Designing a minibinder against a PerC family regulator

An arginine on one of the target's helices met the starting binder in three ways: through close contact, a hydrogen bond to a side chain, and a hydrogen bond to the backbone. That target was a PerC family transcriptional regulator from Enterobacteriaceae, and the binder was a helical protein of 80 residues. All the structures and binding effects we will consider were computed, and none was measured.

Target sequence: MTSERINQIDQVAVVVRHIPGCVLQDVCEALDITSSSAGNFLRKLTNSGTVIREHNGTQYTYTAVPGADIPDVVLPFMLDKPDPARIESAERIARELESRGLWRRAATVYTDILGLACNAHEVLRISQRRDACLRTARRW

Starting binder sequence: SSPRERRERIIRILVQLSMAELAKIDRTPTRDEIRAALGRAARKMGVTDESILAAVFAHLKVIVDAKRQLRELDEADAAQ

This is the structural model for those sequences.
């Protein structure tokens, strides 16, 4: 359990446990791998008894065998997507703090927003506003 | 989702995973500690794209430096 790295076949097993009755495309999207790779891993997991393959009339579905030895890890597809409104609300709060002269508090909020940023443009923009707040705070 | 949106999602997730580990350090992480945390996150996600990893490292560095600056201000205030 102590390894920081898990191989792709184990990652597929984690997806199937998380999404019972999933289809090939679900695995591809969750792990961002090709259908050829996902299909290979699903076949191996089915053959080893880790996963049960069934058919819903249109395509194969997969479900983890209860009690199968599947790593207890959190994969990225399981994480909540950041709420864009949360970034907007936090930035509004930061600007309000600036208008009240509370520069250190505004910089703290901007620092929190950096953890929510998802592209280099946002990182740069928020960093510049934060740095300006800190420069002003030092003058006082 | 578009390739750009997928890239941005991967970067966001790697930053989140890395910061979850780095936040446990009760001091400013070193450059090597940042790199190691990113390496572990990248292995979990199977990400090997150097362009993505470089962007994530730059993002983590910005966050870590920002937190260090706030800590320094707090320490300066306490010394008053």
């Amino acid at each position: 359990m102590t390894s920081e790295r898990i191989n792709q076949i184990d990652q597929v097993a984690v997806v199937v446990r998380h999404i019972p009755g999933c289809v090939l495309q679900d695995v591809c999207e969750a792990l961002d791998i090709t259908s050829s790779s996902a299909g290979n891993f699903l076949r191996k997991l089915t053959n080893s008894g880790t996963v049960i393959r069934e058919h819903n009339g249109t395509q194969y579905t997969y479900t983890a065998v209860p009690g199968a030895d599947i790593p207890d890890v959190v994969l990225p597809f399981m994480l909540d997507k950041p709420d864009p409104a949360r970034i907007e609300s936090a930035e509004r709060i930061a600007r309000e703090l600036e208008s009240r002269g509370l520069w250190r508090r505004a910089a703290t909020v901007y620092t929190d927003i950096l953890g929510l940023a998802c592209n280099a443009h946002e990182v740069l923009r928020i960093s510049q506003r934060r740095d300006a707040c800190l420069r002003t705070a030092r003058r006082w | 989702s578009s390739p750009r949106e997928r890239r941005e999602r991967i970067i966001r997730i790697l930053v989140q995973l890395s910061m979850a580990e780095l936040a446990k350090i009760d001091r400013t992480p070193t450059r090597d500690e940042i790199r190691a945390a990113l390496g572990r996150a990248a292995r979990k996600m199977g990400v090997t794209d150097e362009s993505i990893l470089a962007a994530v490292f730059a993002h983590l560095k910005v966050i870590v430096d920002a937190k260090r600056q706030l800590r320094e201000l707090d320490e300066a205030d306490a010394a008053q």

The arginine was the target's Arg130, and the binder's third helix ran past it, from target Val123 and Leu114 to Arg104. The binder's first helix lay against target Leu79, Pro82 and Cys118. Each candidate was made from, and compared with, the best design so far, which we will call the reference.

We began with Ile10Lys, at a first-helix isoleucine that had no lasting contact with the target. The edit was predicted to be tolerated, with no clear gain, and was not kept. The lysine formed a salt bridge with target Asp32, perhaps too exposed to water to add much.

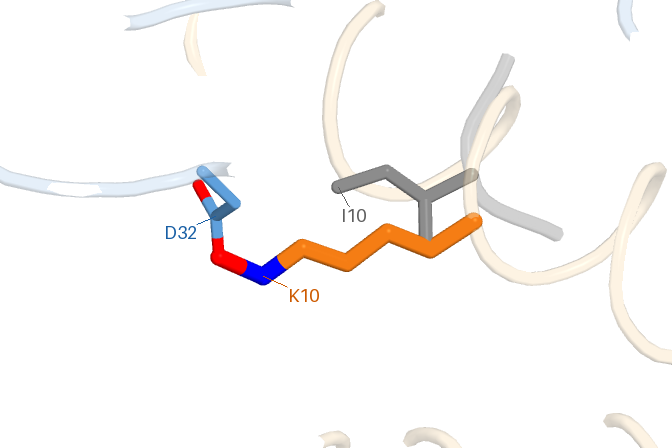
Ile10Lys is shown near target Asp32, with the old side chain gray, the new one orange and the target's residues blue. Throughout, dashed lines are the polar contacts of just the one model drawn; the text follows the consensus of the predictions, so the two can differ.

Arg40His changed a second-helix residue that also had no regular target partner. Predicted binding was about the same, and the reference stood. The histidine found no partner either, although the binder shifted and its Ile13 lost contact with target Pro76.

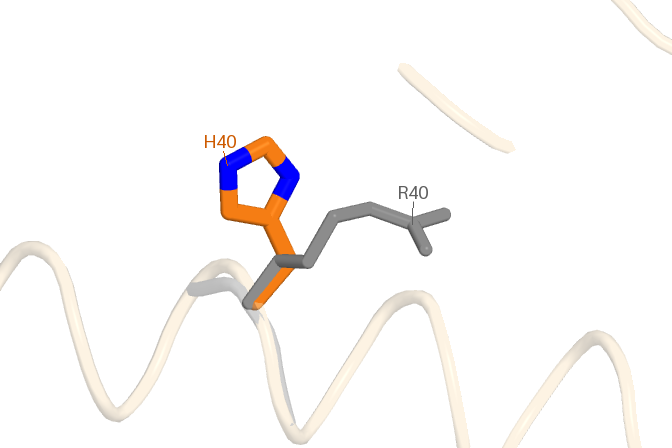
Arg40His is shown with the old binder laid onto the new pose, and no target residue close enough to draw.

Leu73Gln replaced a third-helix leucine that rested against target Arg104 and Leu134. It was predicted to be severely damaging and was dropped. The binder could no longer be placed reliably, so we can only infer that a polar amide suited this patch of hydrocarbon poorly.

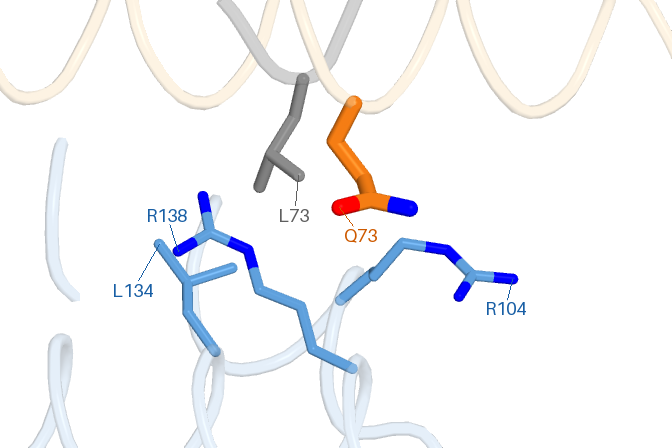
Leu73Gln is shown with target Arg104, Leu134 and Arg138.

Lys44Ser shortened a second-helix side chain that had no persistent hold on the target. The edit was predicted to be neutral and was set aside. The serine likewise stayed out of contact, which probably explains the indifference.

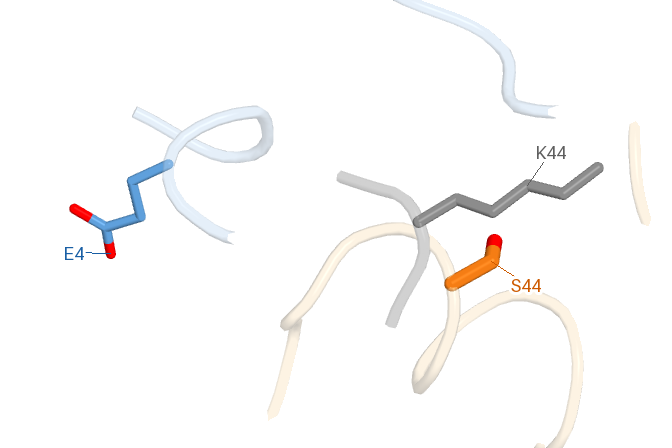
Lys44Ser is shown with target Glu4.

Arg6Glu reversed a charge on the first helix, where the arginine had no stable target contact. Predicted binding hardly moved, and the reference remained. The glutamate engaged nothing either, suggesting that charge here mattered little.

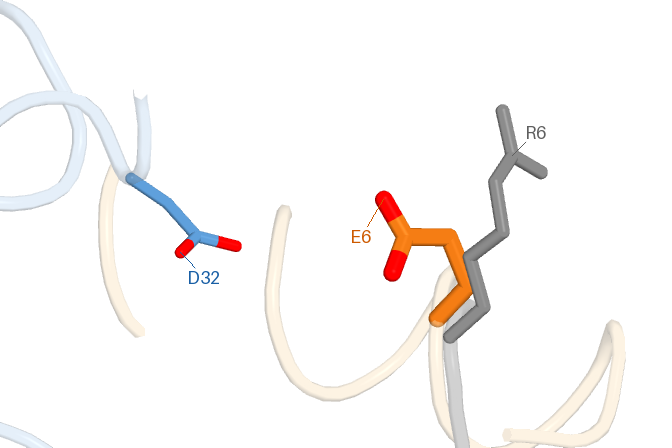
Arg6Glu is shown with target Asp32.

Arg12Tyr replaced a first-helix arginine that lay against target Pro82 and Cys118. This candidate was predicted to bind more tightly and became the reference. The tyrosine met target Pro82 and Leu116, nonpolar partners that plausibly suited a ring better than a charged chain. Nearby, binder Glu8 gained contact with target Cys118 and a hydrogen bond to Asn119, while binder Gln16 bonded to the backbone of target Gly115.

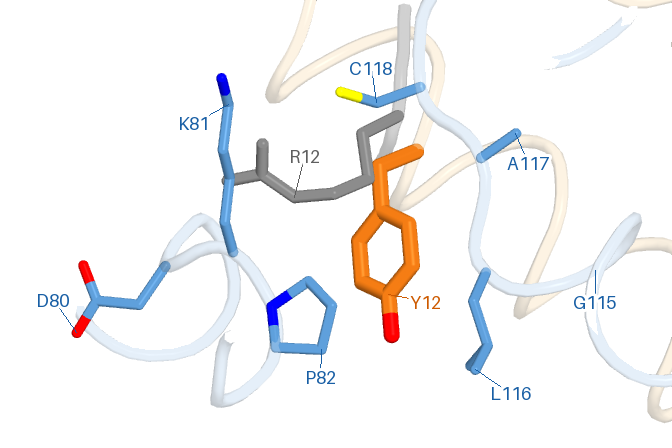
Arg12Tyr is shown among target residues including Pro82, Gly115, Leu116 and Cys118.

Val62Phe changed a third-helix valine seated against target Leu114 and Val123. It was predicted to impair binding greatly, and the valine stayed. No dependable arrangement of the complex emerged; the ring was probably too large for the space.

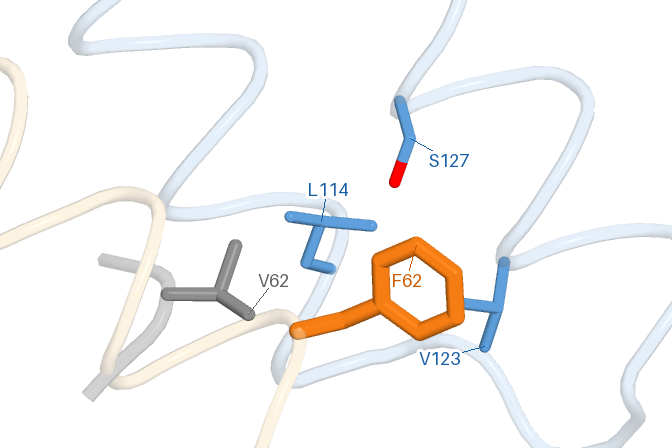
Val62Phe is shown with target Leu114, Val123 and Ser127.

The next candidate combined Ala66Phe and Asp77Gly in the third helix. The alanine had touched target Arg130 and hydrogen-bonded to it through the backbone, while the aspartate had formed a salt bridge with target Arg104. The pair was predicted to diminish binding sharply and was rejected. With no trustworthy placement to inspect, crowding, the lost salt bridge or a helix loosened by glycine could each have been responsible.

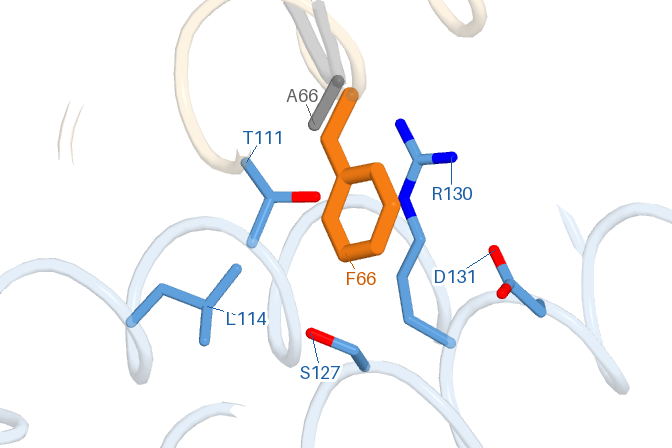
Ala66Phe is shown with target Thr111, Leu114, Ser127, Arg130 and Asp131.

Ile11Val trimmed a first-helix residue that only grazed target Cys118. It was predicted to improve binding and was carried forward. The valine made fuller contact with that cysteine, perhaps because a smaller side chain let the surfaces settle together.

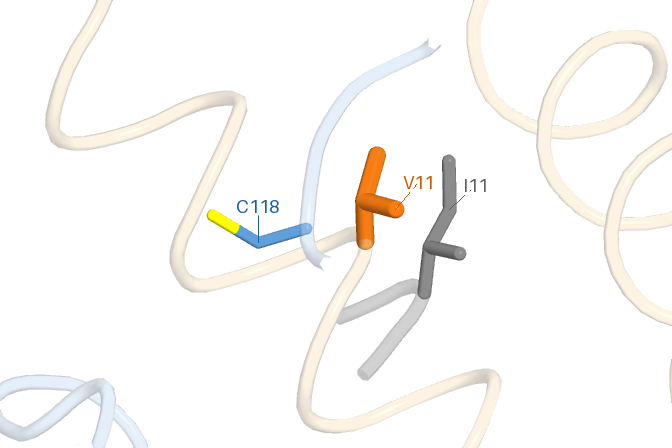
Ile11Val is shown with target Cys118.

His59Phe replaced a third-helix histidine that hydrogen-bonded to the backbone of target Leu114 and touched Ala117 and Val123. This candidate was predicted to bind more weakly, so the histidine remained. The phenylalanine lay against target Asn119, Ala120 and Val123, without the hydrogen bond. Binder Lys44 gained contact with target Val74, but binder Arg9 came near the similarly charged target Lys81. The missing bond was the likeliest cost.

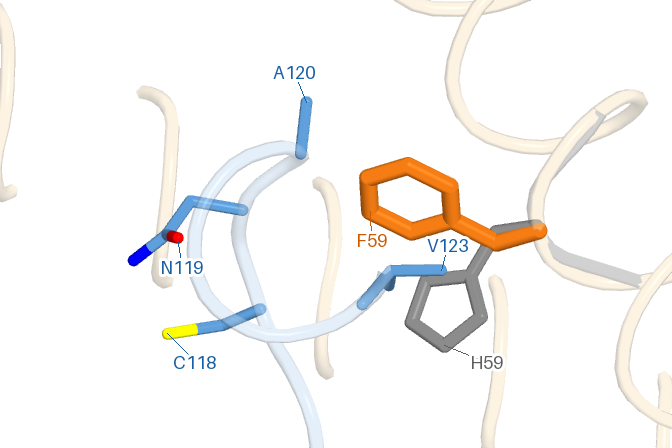
His59Phe is shown with target Cys118, Asn119, Ala120 and Val123, the old binder laid onto the new pose.

Leu70Asn changed a third-helix leucine that sat on target Thr108 and Thr111. It was predicted to be tolerated, without displacing the reference. The asparagine hydrogen-bonded to target Thr111 and Arg130, and binder Arg9 gained contact with target Lys81. Polar bonds apparently made up for the lost nonpolar contact.

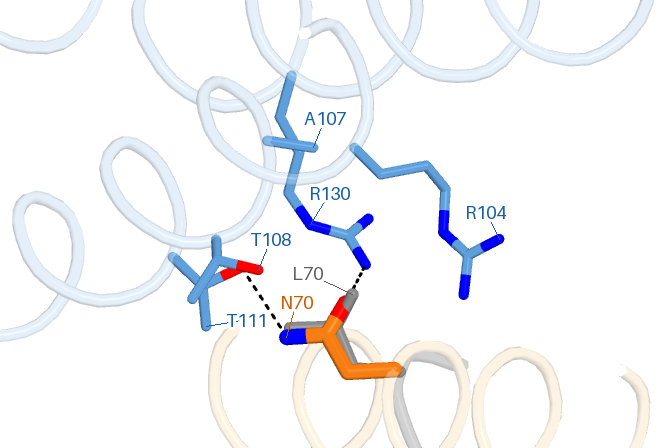
Leu70Asn is shown with target Arg104, Ala107, Thr108, Thr111 and Arg130.

Lys44His and Gln69Glu came together. The lysine had brushed target Val73 and Val74, and the third-helix glutamine had hydrogen-bonded to target Arg130. Predicted binding was essentially unchanged, and neither edit was kept. The histidine held no contact, while the glutamate formed a salt bridge with target Arg130 and touched Leu134. It also approached target Asp131, whose negative charge may have offset the attraction.

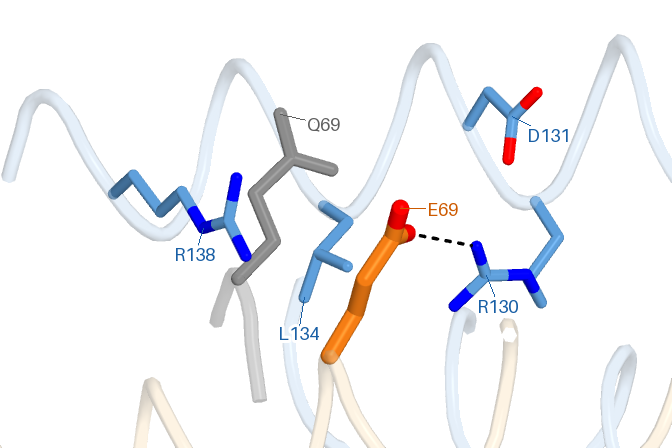
Gln69Glu is shown with target Arg130, Asp131, Leu134 and Arg138.

Another candidate paired Ile63Phe with Gln69Arg, changing a third-helix isoleucine that touched target Leu114 and the same glutamine bonded to target Arg130. It was predicted to bind far more weakly and was discarded. Its position on the target was uncertain. Bulk beside the leucine or repulsion between the arginines could have been at fault, but the two were not separated.

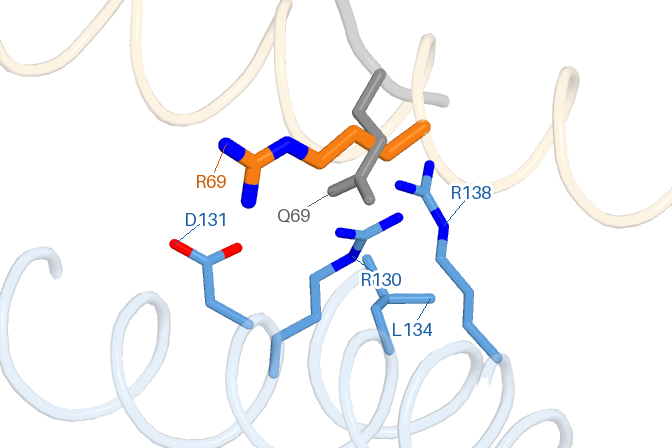
Gln69Arg is shown with target Arg130, Asp131, Leu134 and Arg138.

Ala66Leu changed only the alanine that lay against target Arg130 and bonded to it through the backbone. It was predicted to be highly damaging, and the reference held. No convincing complex was found. Since both leucine and phenylalanine were larger than alanine, lack of room was a reasonable explanation, and here no second edit shared the blame.

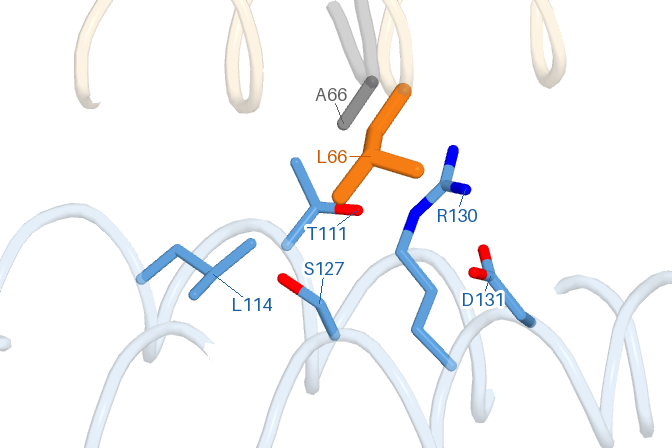
Ala66Leu is shown with target Thr111, Leu114, Ser127, Arg130 and Asp131.

Ile13Asn replaced a first-helix isoleucine that had touched target Pro76 and Leu79 at the start but had no consistent contact in the current reference. It was predicted to boost binding and was retained. The asparagine touched target Leu79 and hydrogen-bonded to the backbone of Asp80. Binder Arg9 also bonded to the backbone of target Leu79 and met Lys81, while binder Lys44 reached target Asp72. The available backbone of this target loop seemed to favor polar partners.

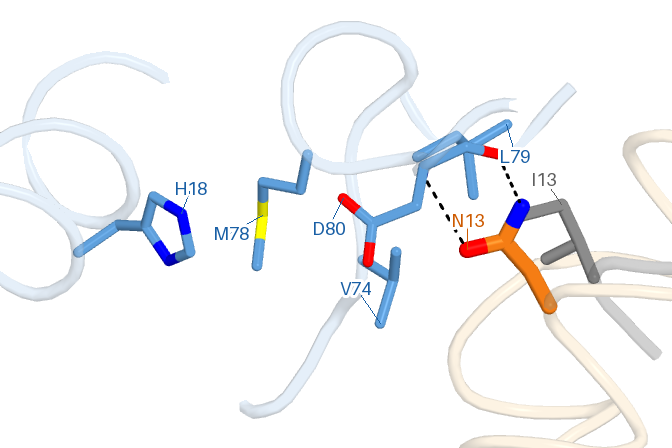
Ile13Asn is shown with target His18, Val74, Met78, Leu79 and Asp80.

Tyr12Phe was combined with Gly46Leu. The tyrosine by then lay against target Asp80, Lys81, Pro82 and Leu116, and the glycine, in a binder loop, hydrogen-bonded through its backbone to target Thr2. The pair was predicted to be advantageous and became the reference. The phenylalanine kept the tyrosine's partners, suggesting that the hydroxyl was dispensable. The leucine touched target Glu4 and Val73 and made a backbone-to-backbone hydrogen bond with Ser3. Those loop contacts may have helped, although neither edit was tested alone.

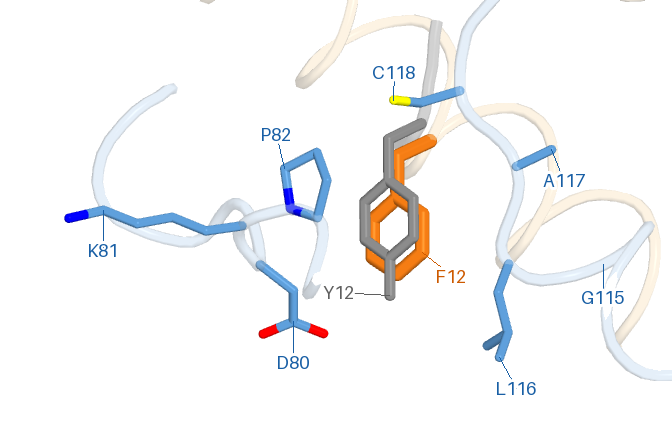
Tyr12Phe is shown among target residues including Asp80, Lys81, Pro82 and Leu116.

That candidate ranked best overall and was predicted to bind far more tightly than the starting design, from which it differed by Ile11Val, Arg12Phe, Ile13Asn and Gly46Leu.

Final binder sequence: SSPRERRERIVFNLVQLSMAELAKIDRTPTRDEIRAALGRAARKMLVTDESILAAVFAHLKVIVDAKRQLRELDEADAAQ

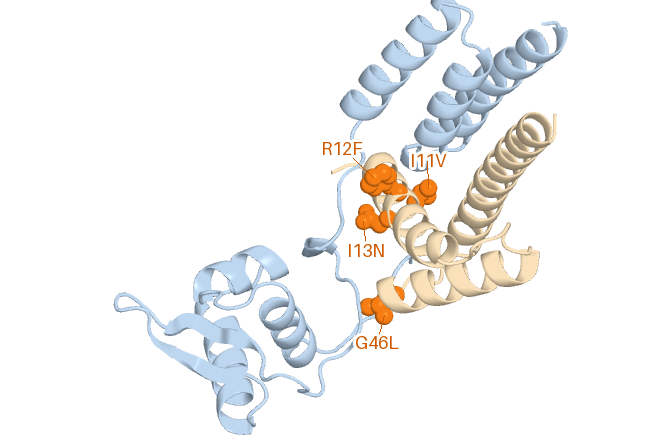
The whole final complex is shown with the target pale blue, the binder pale orange and the side chains that differ from the start as orange spheres.

So what did this target want from a binder? On the binder's first helix, the predictions favored a compact valine at 11 against target Cys118, an aromatic ring at 12 against target Pro82 and Leu116, and a polar side chain at 13 that could bond to the backbone of target Asp80. Leucine at loop position 46 was favored too, though only tested alongside Phe12.

On the binder's third helix, they favored keeping a close fit: His59 bonded to the backbone of target Leu114, a modest Val62 against target Leu114 and Val123, a small Ala66 beside target Arg130, and a nonpolar Leu73 against target Arg104 and Leu134. Binder Asp74 and Asp77 supplied salt bridges to target Arg104, although their worth was never isolated. Binder position 70 accepted leucine or asparagine, and the edits at 6, 10, 40 and 44 made little difference. The predictions argued against bulk at 62 or 66, a polar amide at 73, a ring unable to hydrogen-bond at 59, and the combination of Phe63 with Arg69.